Point mutations in a nanobody against a bacterial iron-sulfur cluster repair di-iron protein

The target is the bacterial iron-sulfur cluster repair di-iron protein: MERVHADKPNVPRGLTKYLTALHEELSSHMMKEEQILFPMIKQGMGRQATGPISVMESEHDEAGELVDVIKHVTQNVTPPQEACTTWKAMYNGINEMIDDLMEHISLENNVLFPRALAGE

The starting binder is a nanobody, numbered sequentially along its chain: EVQLVESGGGLVQPGGSLRLSCAASGFDIDVHYMSWVRQAPGKGLEWIGRISIKGGTAYNPSLKSLVTISRDNSKNTLYLQMNSLRAEDTATYYCARGPNRLFSGLDIWGQGTTVTVSS

Co-folded model of the target and the binder:
């Protein structure tokens, strides 16, 4: 991602590091949901999932802070005035990923997890 | 390849202070929540606190006045400052990678460093 653009004056320092960390955290997070949490909920064990749900909510906080750092180093994911088409497309991709992630977090925190804990 | 190594433990007198270090390798500590945990002899794990990606700290309320967590990102090292130490603070102290007090959310652990507070 940053490799092609590392020499250009507008490449934010650390962006590749933060994006890589976010990808790795999300991959691990989704695996835990798919392999442990969602099966528990499907089996009617939602009331017993307080521990796993708390872990998932904490990981949502971690991902949110990482998104905040990404936004900070990219000036709210705003391409520079002089950015080429490839650079603008990269920033658009980051924005789409962040929007999708925030929607995922909102749905889980506000709908899925409360319903699971209530016995659904 | 991913590793946490604690250091700085040892014998300290009651009322003393001690700073523990946790050197990380294989990852950057500024892209993860990092936690300190301790285990007194014959007792269970006790979460001490954590530092967030943005540097915000949260602590176990029973320890809040006695401890401070910090980090030095240039050295990839996490610190635990402990003050006014008491005999009950004798424990093995671990650093761990992860967001907070549910120990199943901590995926990488150090081997621990032992602190003994002699009365």
């Amino acid at each position: 991602m940053e490799r092609v653009h590392a020499d250009k004056p507008n490449v934010p320092r650390g962006l590749t590091k933060y994006l890589t960390a976010l990808h790795e955290e999300l991959s691990s997070h989704m695996m835990k949901e798919e392999q442990i949490l969602f099966p528990m909920i499907k089996q009617g064990m939602g009331r017993q999932a307080t521990g796993p749900i708390s872990v998932m909510e904490s990981e949502h906080d971690e991902a949110g802070e990482l998104v905040d750092v990404i936004k900070h180093v990219t000036q709210n994911v705003t391409p520079p005035q002089e950015a080429c088409t490839t650079w603008k497309a990269m920033y658009n991709g980051i924005n789409e990923m962040i929007d999708d992630l925030m929607e995922h977090i909102s749905l889980e925190n506000n709908v899925l997890f409360p319903r699971a804990l209530a016995g659904e | 390849e991913v590793q946490l190594v604690e250091s700085g433990g040892g014998l300290v007198q009651p009322g003393g202070s001690l700073r523990l270090s946790c050197a990380a390798s294989g990852f950057d500590i500024d892209v993860h929540y990092m936690s300190w945990v301790r285990q007194a002899p014959g007792k269970g794990l006790e979460w001490i606190g954590r530092i967030s990606i943005k540097g915000g700290t949260a602590y176990n309320p029973s320890l809040k006045s006695l401890v401070t967590i910090s980090r030095d990102n240039s050295k990839n090292t996490l610190y635990l400052q402990m003050n006014s130490l008491r005999a009950e603070d004798t424990a093995t102290y671990y650093c761990a990678r992860g967001p907070n007090r549910l120990f199943s959310g901590l995926d990488i652990w150090g081997q621990g460093t032992t602190v003994t507070v002699s009365s």

All structures and outcomes reported here come from computation rather than measurement.

1. Swapping in Y33F is predicted to give a stronger binder than the starting design. In CDR1, Tyr33 lies against target Glu62 and Glu65 and hydrogen-bonds to Glu65. Phe33 gives up that bond but keeps both neighbours, reaches target Asp61 and makes a backbone hydrogen bond to Glu62. Binder Pro99 also gains contact with target Glu59, and binder Asn100 a hydrogen bond to target Ser54. The ring appears to seat better without its hydroxyl, and this candidate becomes the baseline.

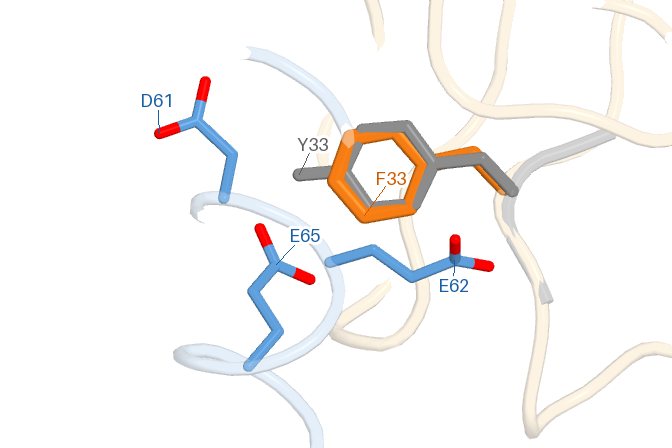
Y33F, with the old side chain in gray, the new one in orange and target Asp61, Glu62 and Glu65 in blue. The close-ups each come from a single predicted structure, whose polar contacts are dashed; only those that persist from model to model count as bonds in the text.

2. With V31I included, the binder is expected to underperform the baseline. Val31 in CDR1 nestles among target Lys17, Tyr18, Ala21 and Leu66, whereas Ile31 loses Leu66. Binder Asp28 gains a salt bridge to Lys17, but the recent contacts with target Glu59 and Ser54 disappear, as does the packing of binder Lys54 against target Asp68. In this background, the extra carbon may shift the binder's seating. Val31 stays.

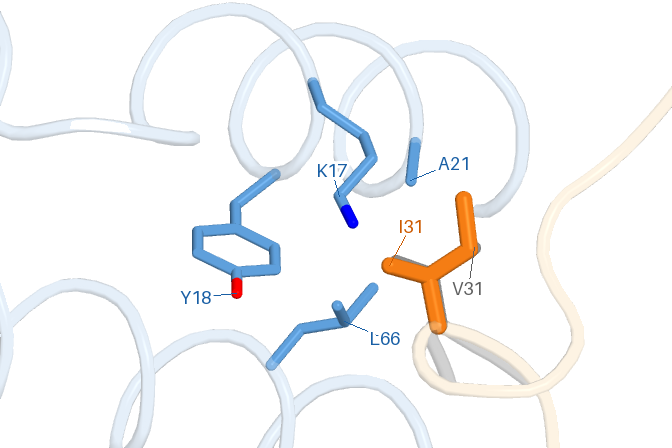
V31I beside target Lys17, Tyr18, Ala21 and Leu66.

3. Once F33I is introduced, predicted binding becomes far weaker. Binder Phe33 spans target Asp61, Glu62 and Glu65, while the Ile33 candidate has no reliable bound structure. Hydrophobicity alone seems insufficient: a flat ring can probably cover the carbon portions of these acidic side chains in a way that a branched chain cannot. Phe33 is retained.

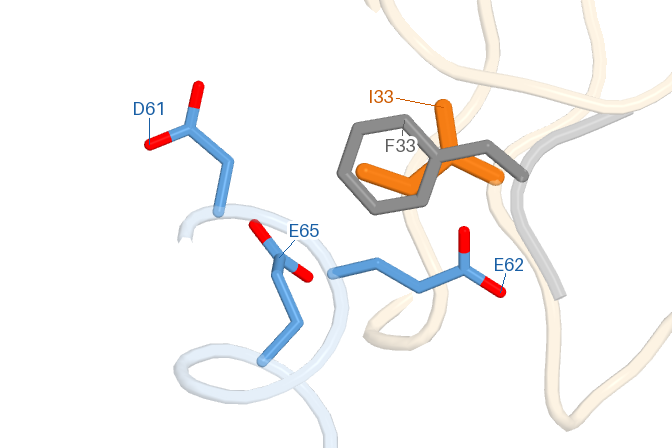
F33I with target Asp61, Glu62 and Glu65.

4. Swapping in P99A leaves a much weaker binder in the prediction. Pro99 in CDR3 rests against target Ser58, Glu59 and Glu62, and with alanine the binder cannot be placed with confidence. Proline supplies a compact nonpolar ring and restricts the backbone, so the mutation may cost both surface fit and loop shape. The baseline is unchanged.

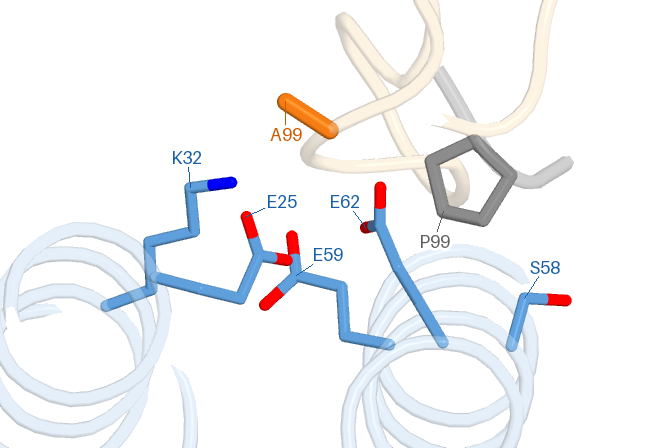
P99A laid onto the baseline pose, with target Glu25, Lys32, Ser58, Glu59 and Glu62.

5. As long as S52N is included, the binder is expected to fall far short of the baseline. Ser52 in CDR2 hydrogen-bonds to target Glu65, and no dependable complex emerges with Asn52. Asparagine can also donate hydrogen bonds, which suggests that its size or geometry is the difficulty. The mutation is dropped.

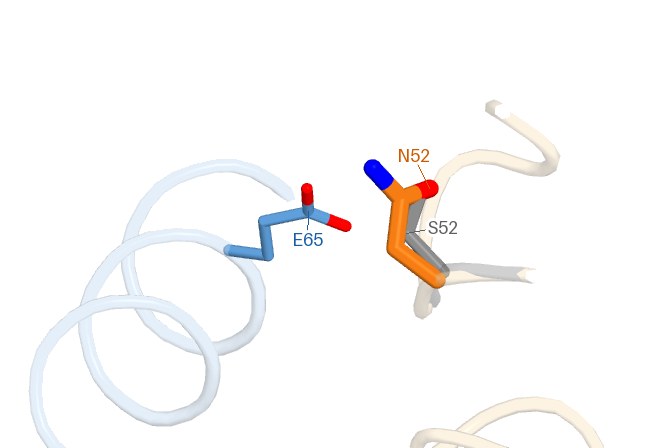
S52N superimposed on the baseline pose beside target Glu65.

6. Once S52H is introduced, the nanobody becomes a far weaker binder in the model. A bulky ring replaces the small hydroxyl side chain that meets target Glu65, and the binding arrangement becomes uncertain. Taken with the asparagine result, this points to limited room at binder position 52. Serine remains.

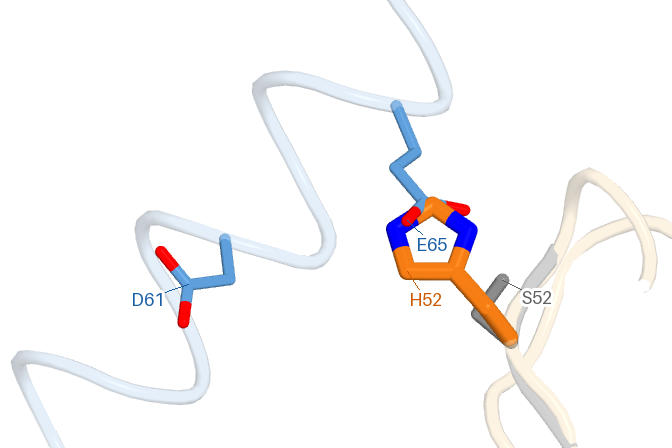
S52H laid onto the baseline pose near target Asp61 and Glu65.

7. Swapping in N100V is predicted to weaken binding greatly. Asn100 in CDR3 hydrogen-bonds to target Ser54, including its backbone, and to Ser58, while lying against Val55 and Ser58. The valine candidate yields no trustworthy complex. A branched, nonpolar side chain plausibly fits poorly beside these two target serines, and it is not carried forward.

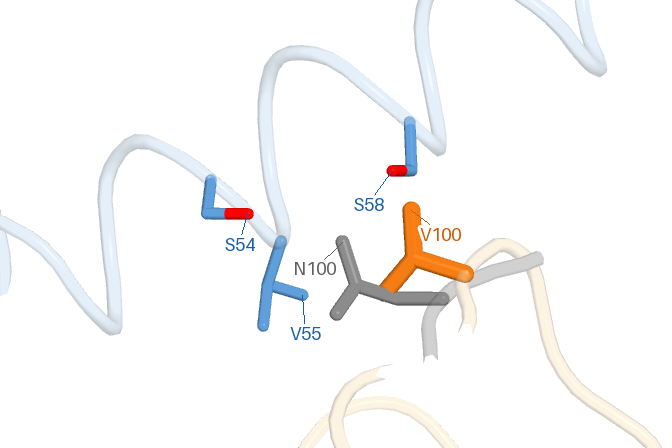
N100V overlaid on the baseline pose, with target Ser54, Val55 and Ser58.

8. With K54N in place, the binder is expected to underperform the baseline by a wide margin. Lys54 in CDR2 runs along target Glu65 and Asp68, making a backbone hydrogen bond to the former and a salt bridge to the latter. With Asn54, the binder's placement is unresolved. The shorter, neutral side chain probably lacks the reach and charge suited to this acidic patch, and Lys54 stays.

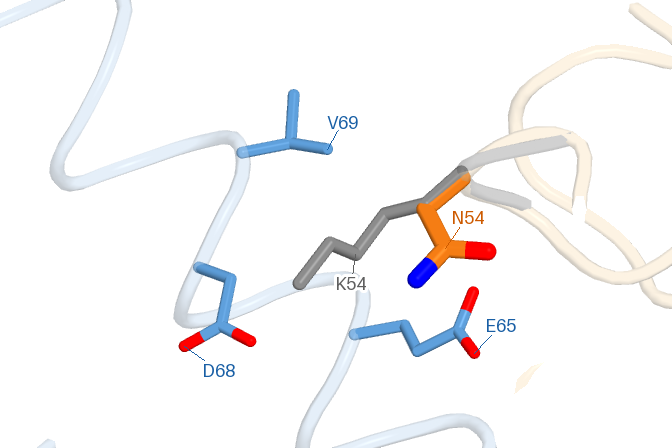
K54N laid onto the baseline pose, with target Glu65, Asp68 and Val69.

9. Once I53N is introduced, computed binding becomes much weaker. Ile53 in CDR2 sits against target Glu62, Glu65 and Leu66 and makes a backbone hydrogen bond to Glu65. No convincing complex is obtained with Asn53. A polar amide is likely a poor substitute for hydrocarbon next to the target leucine, and the baseline keeps Ile53.

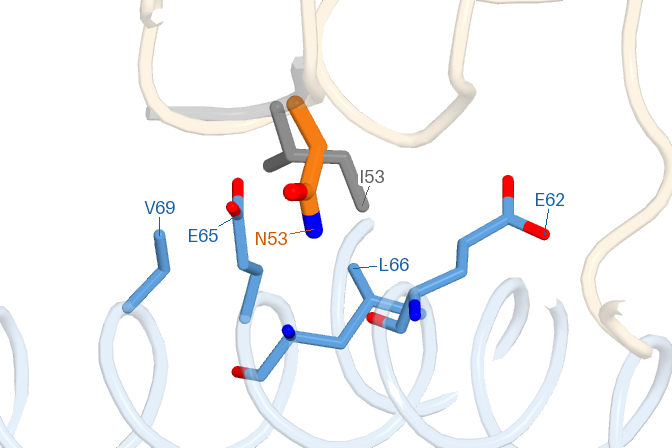
I53N superimposed on the baseline pose, with target Glu62, Glu65, Leu66 and Val69.

10. Swapping in A58D is predicted to make the nanobody a stronger binder. Neither Ala58 nor Asp58, in CDR2, keeps any consistent contact with the target, so the contacts do not explain the gain. The baseline now carries Y33F+A58D.

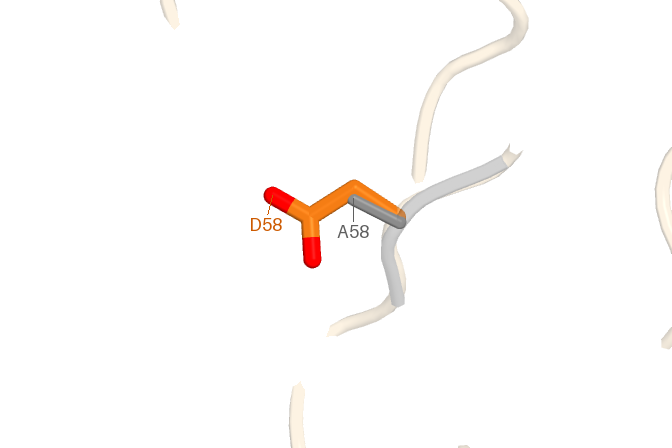
A58D, with no target residue close enough to be drawn.

11. As long as D28S is included, predicted binding tracks the baseline closely. Asp28 in CDR1 leans on target Lys17, which Ser28 only grazes. Losing the negative charge and most of this contact has little effect, suggesting that the position contributes little. Asp28 is kept.

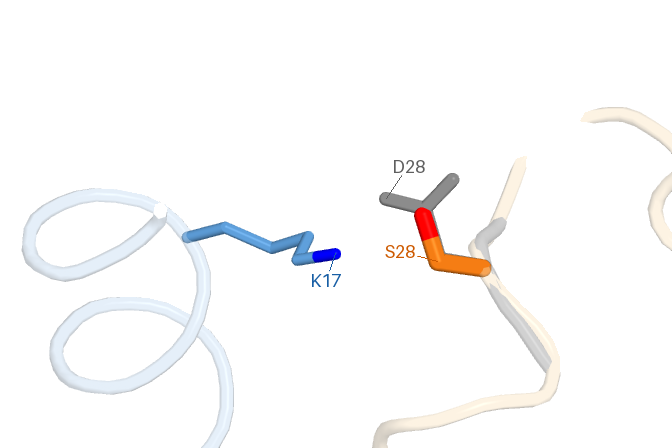
D28S beside target Lys17.

12. Once L102S is introduced, modelled binding becomes neither tighter nor weaker. Leu102 in CDR3 covers target Gly51, whereas the smaller, polar Ser102 has no persistent partner on the target. This nonpolar contact therefore seems dispensable in the present baseline, although Leu102 stays.

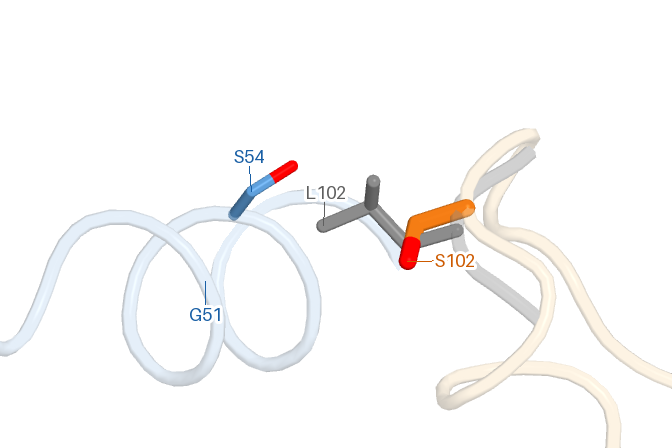
L102S near target Gly51 and Ser54.

13. Swapping in N100S gives a stronger predicted binder. In CDR3, Ser100 gives up the hydrogen bonds that asparagine makes to target Ser54 and Ser58, and only brushes Val55 and Ser58. Meanwhile, binder Leu102 gains contact with target Val55, and binder Ile53 loses contact with target Glu62. Those hydrogen bonds appear unnecessary, and a small polar residue may let the loop settle in a way that valine does not. The baseline becomes Y33F+A58D+N100S.

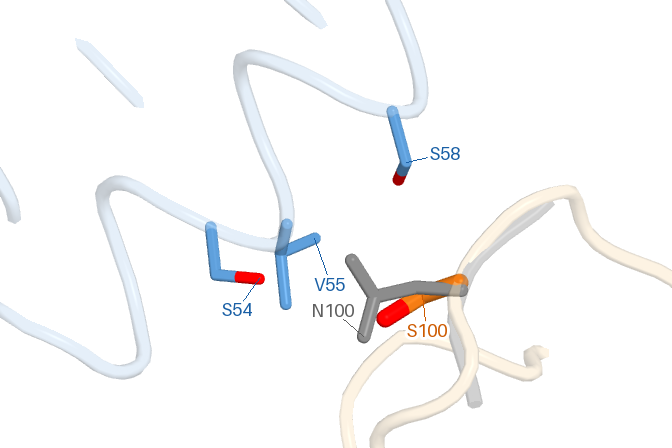
N100S with target Ser54, Val55 and Ser58.

14. With H32Y included, the binder is expected to stay about level with the baseline. His32 in CDR1 makes only glancing contact with target Glu62, while Tyr32 rests against target Glu25. The larger ring finds a different partner without an evident benefit, and His32 is retained.

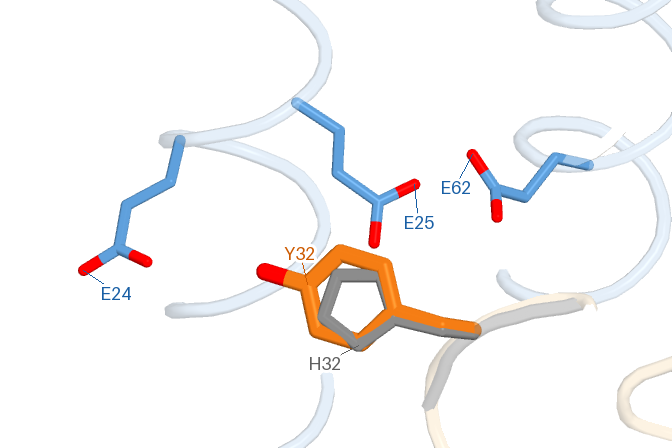
H32Y with target Glu24, Glu25 and Glu62.

15. Once D30E is introduced, predicted affinity is essentially unchanged. Asp30 in CDR1 forms a salt bridge with target Lys17. The longer Glu30 preserves it and also reaches target Tyr18, adding packing and a hydrogen bond. Either acid seems to serve, with the added contacts perhaps offset by the cost of ordering a more flexible side chain. Asp30 remains.

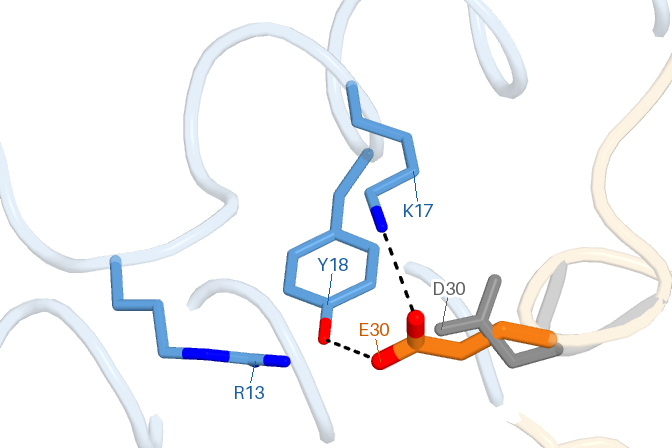
D30E near target Arg13, Lys17 and Tyr18.

16. Swapping in V31D is expected to leave a far weaker binder. Binder Val31 occupies the patch formed by target Lys17, Tyr18, Ala21 and Leu66, and the Asp31 candidate has no well-defined placement. Despite the nearby lysine, burying a carboxylate against this largely nonpolar surface is probably costly. The mutation is not kept.

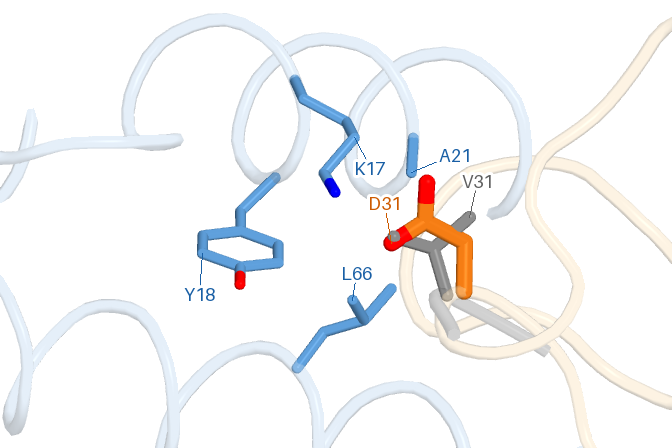
V31D laid onto the baseline pose, with target Lys17, Tyr18, Ala21 and Leu66.

17. As long as P99T is included, predicted binding falls far below the baseline. Binder Thr99 still meets target Ser58 and Glu62 and adds a hydrogen bond to the Ser58 backbone, but it loses proline's contact with target Glu59. As with alanine, the likely cost is the ring's shape and its restraint on CDR3, for which a new hydrogen bond does not compensate. Pro99 stays.

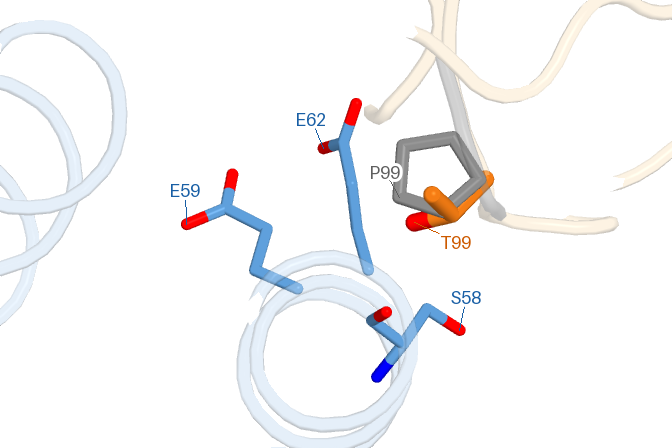
P99T with target Ser58, Glu59 and Glu62.

18. Once S52G is introduced, the binder is modelled as neither tighter nor weaker. Gly52 loses serine's hydrogen bond to target Glu65 and scarcely contacts that residue. Because removing the side chain is tolerated while asparagine and histidine are not, small size appears to matter more here than the bond. The baseline keeps Ser52.

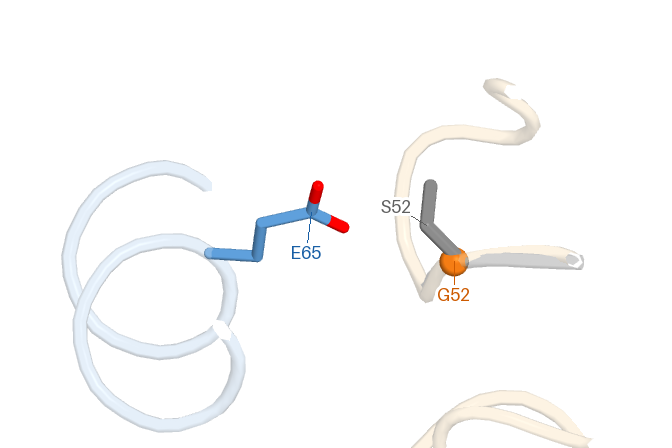
S52G beside target Glu65.

19. Swapping V31I into the present baseline leaves an about equally good predicted binder. Unlike in candidate 2, binder Ile31 preserves valine's contacts with target Lys17, Tyr18, Ala21 and Leu66. Tolerance of the larger residue may depend on the background, which now includes A58D+N100S, though the comparison does not separate those two mutations. Val31 is retained.

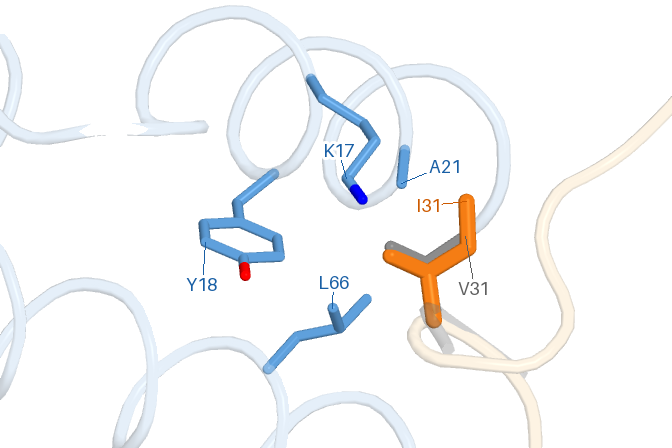
V31I with target Lys17, Tyr18, Ala21 and Leu66.

The best design overall is candidate 13, carrying Y33F+A58D+N100S. It is predicted to bind far better than the starting nanobody, and its interface is modelled with confidence.

Its sequence is: EVQLVESGGGLVQPGGSLRLSCAASGFDIDVHFMSWVRQAPGKGLEWIGRISIKGGTDYNPSLKSLVTISRDNSKNTLYLQMNSLRAEDTATYYCARGPSRLFSGLDIWGQGTTVTVSS

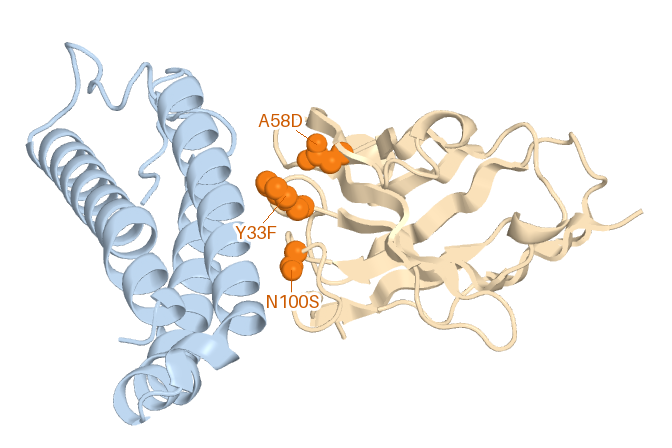
The whole final complex, with the target in pale blue, the binder in pale orange and the side chains that differ from the start as orange spheres.

The predictions favor a binder that fits closely along the target's acidic helical stretch from Ser58 to Asp68 and covers the neighbouring patch of Lys17, Tyr18, Ala21 and Leu66. Binder positions 31, 33, 53, 54 and 99 appear to carry the interface. Position 31 suits a compact nonpolar residue, most dependably valine, and position 33 does best with phenylalanine across target Asp61, Glu62 and Glu65. Hydrophobic Ile53 is favored beside target Leu66, positively charged Lys54 opposite target Asp68, and rigid Pro99 against target Ser58, Glu59 and Glu62.

Around this core, the predictions favor serine or glycine at binder position 52, serine at 100 and, for reasons the contacts do not reveal, aspartate at 58. Binder positions 28, 30, 32 and 102 each tolerate the one alternative tested. The mutations to avoid are those that put an acid at 31, remove the ring at 33 or 99, enlarge 52, make 53 polar, replace the lysine at 54 with a short neutral residue, or place valine at 100. Across these candidates, side-chain size and shape are a better guide to predicted binding than added hydrogen bonds.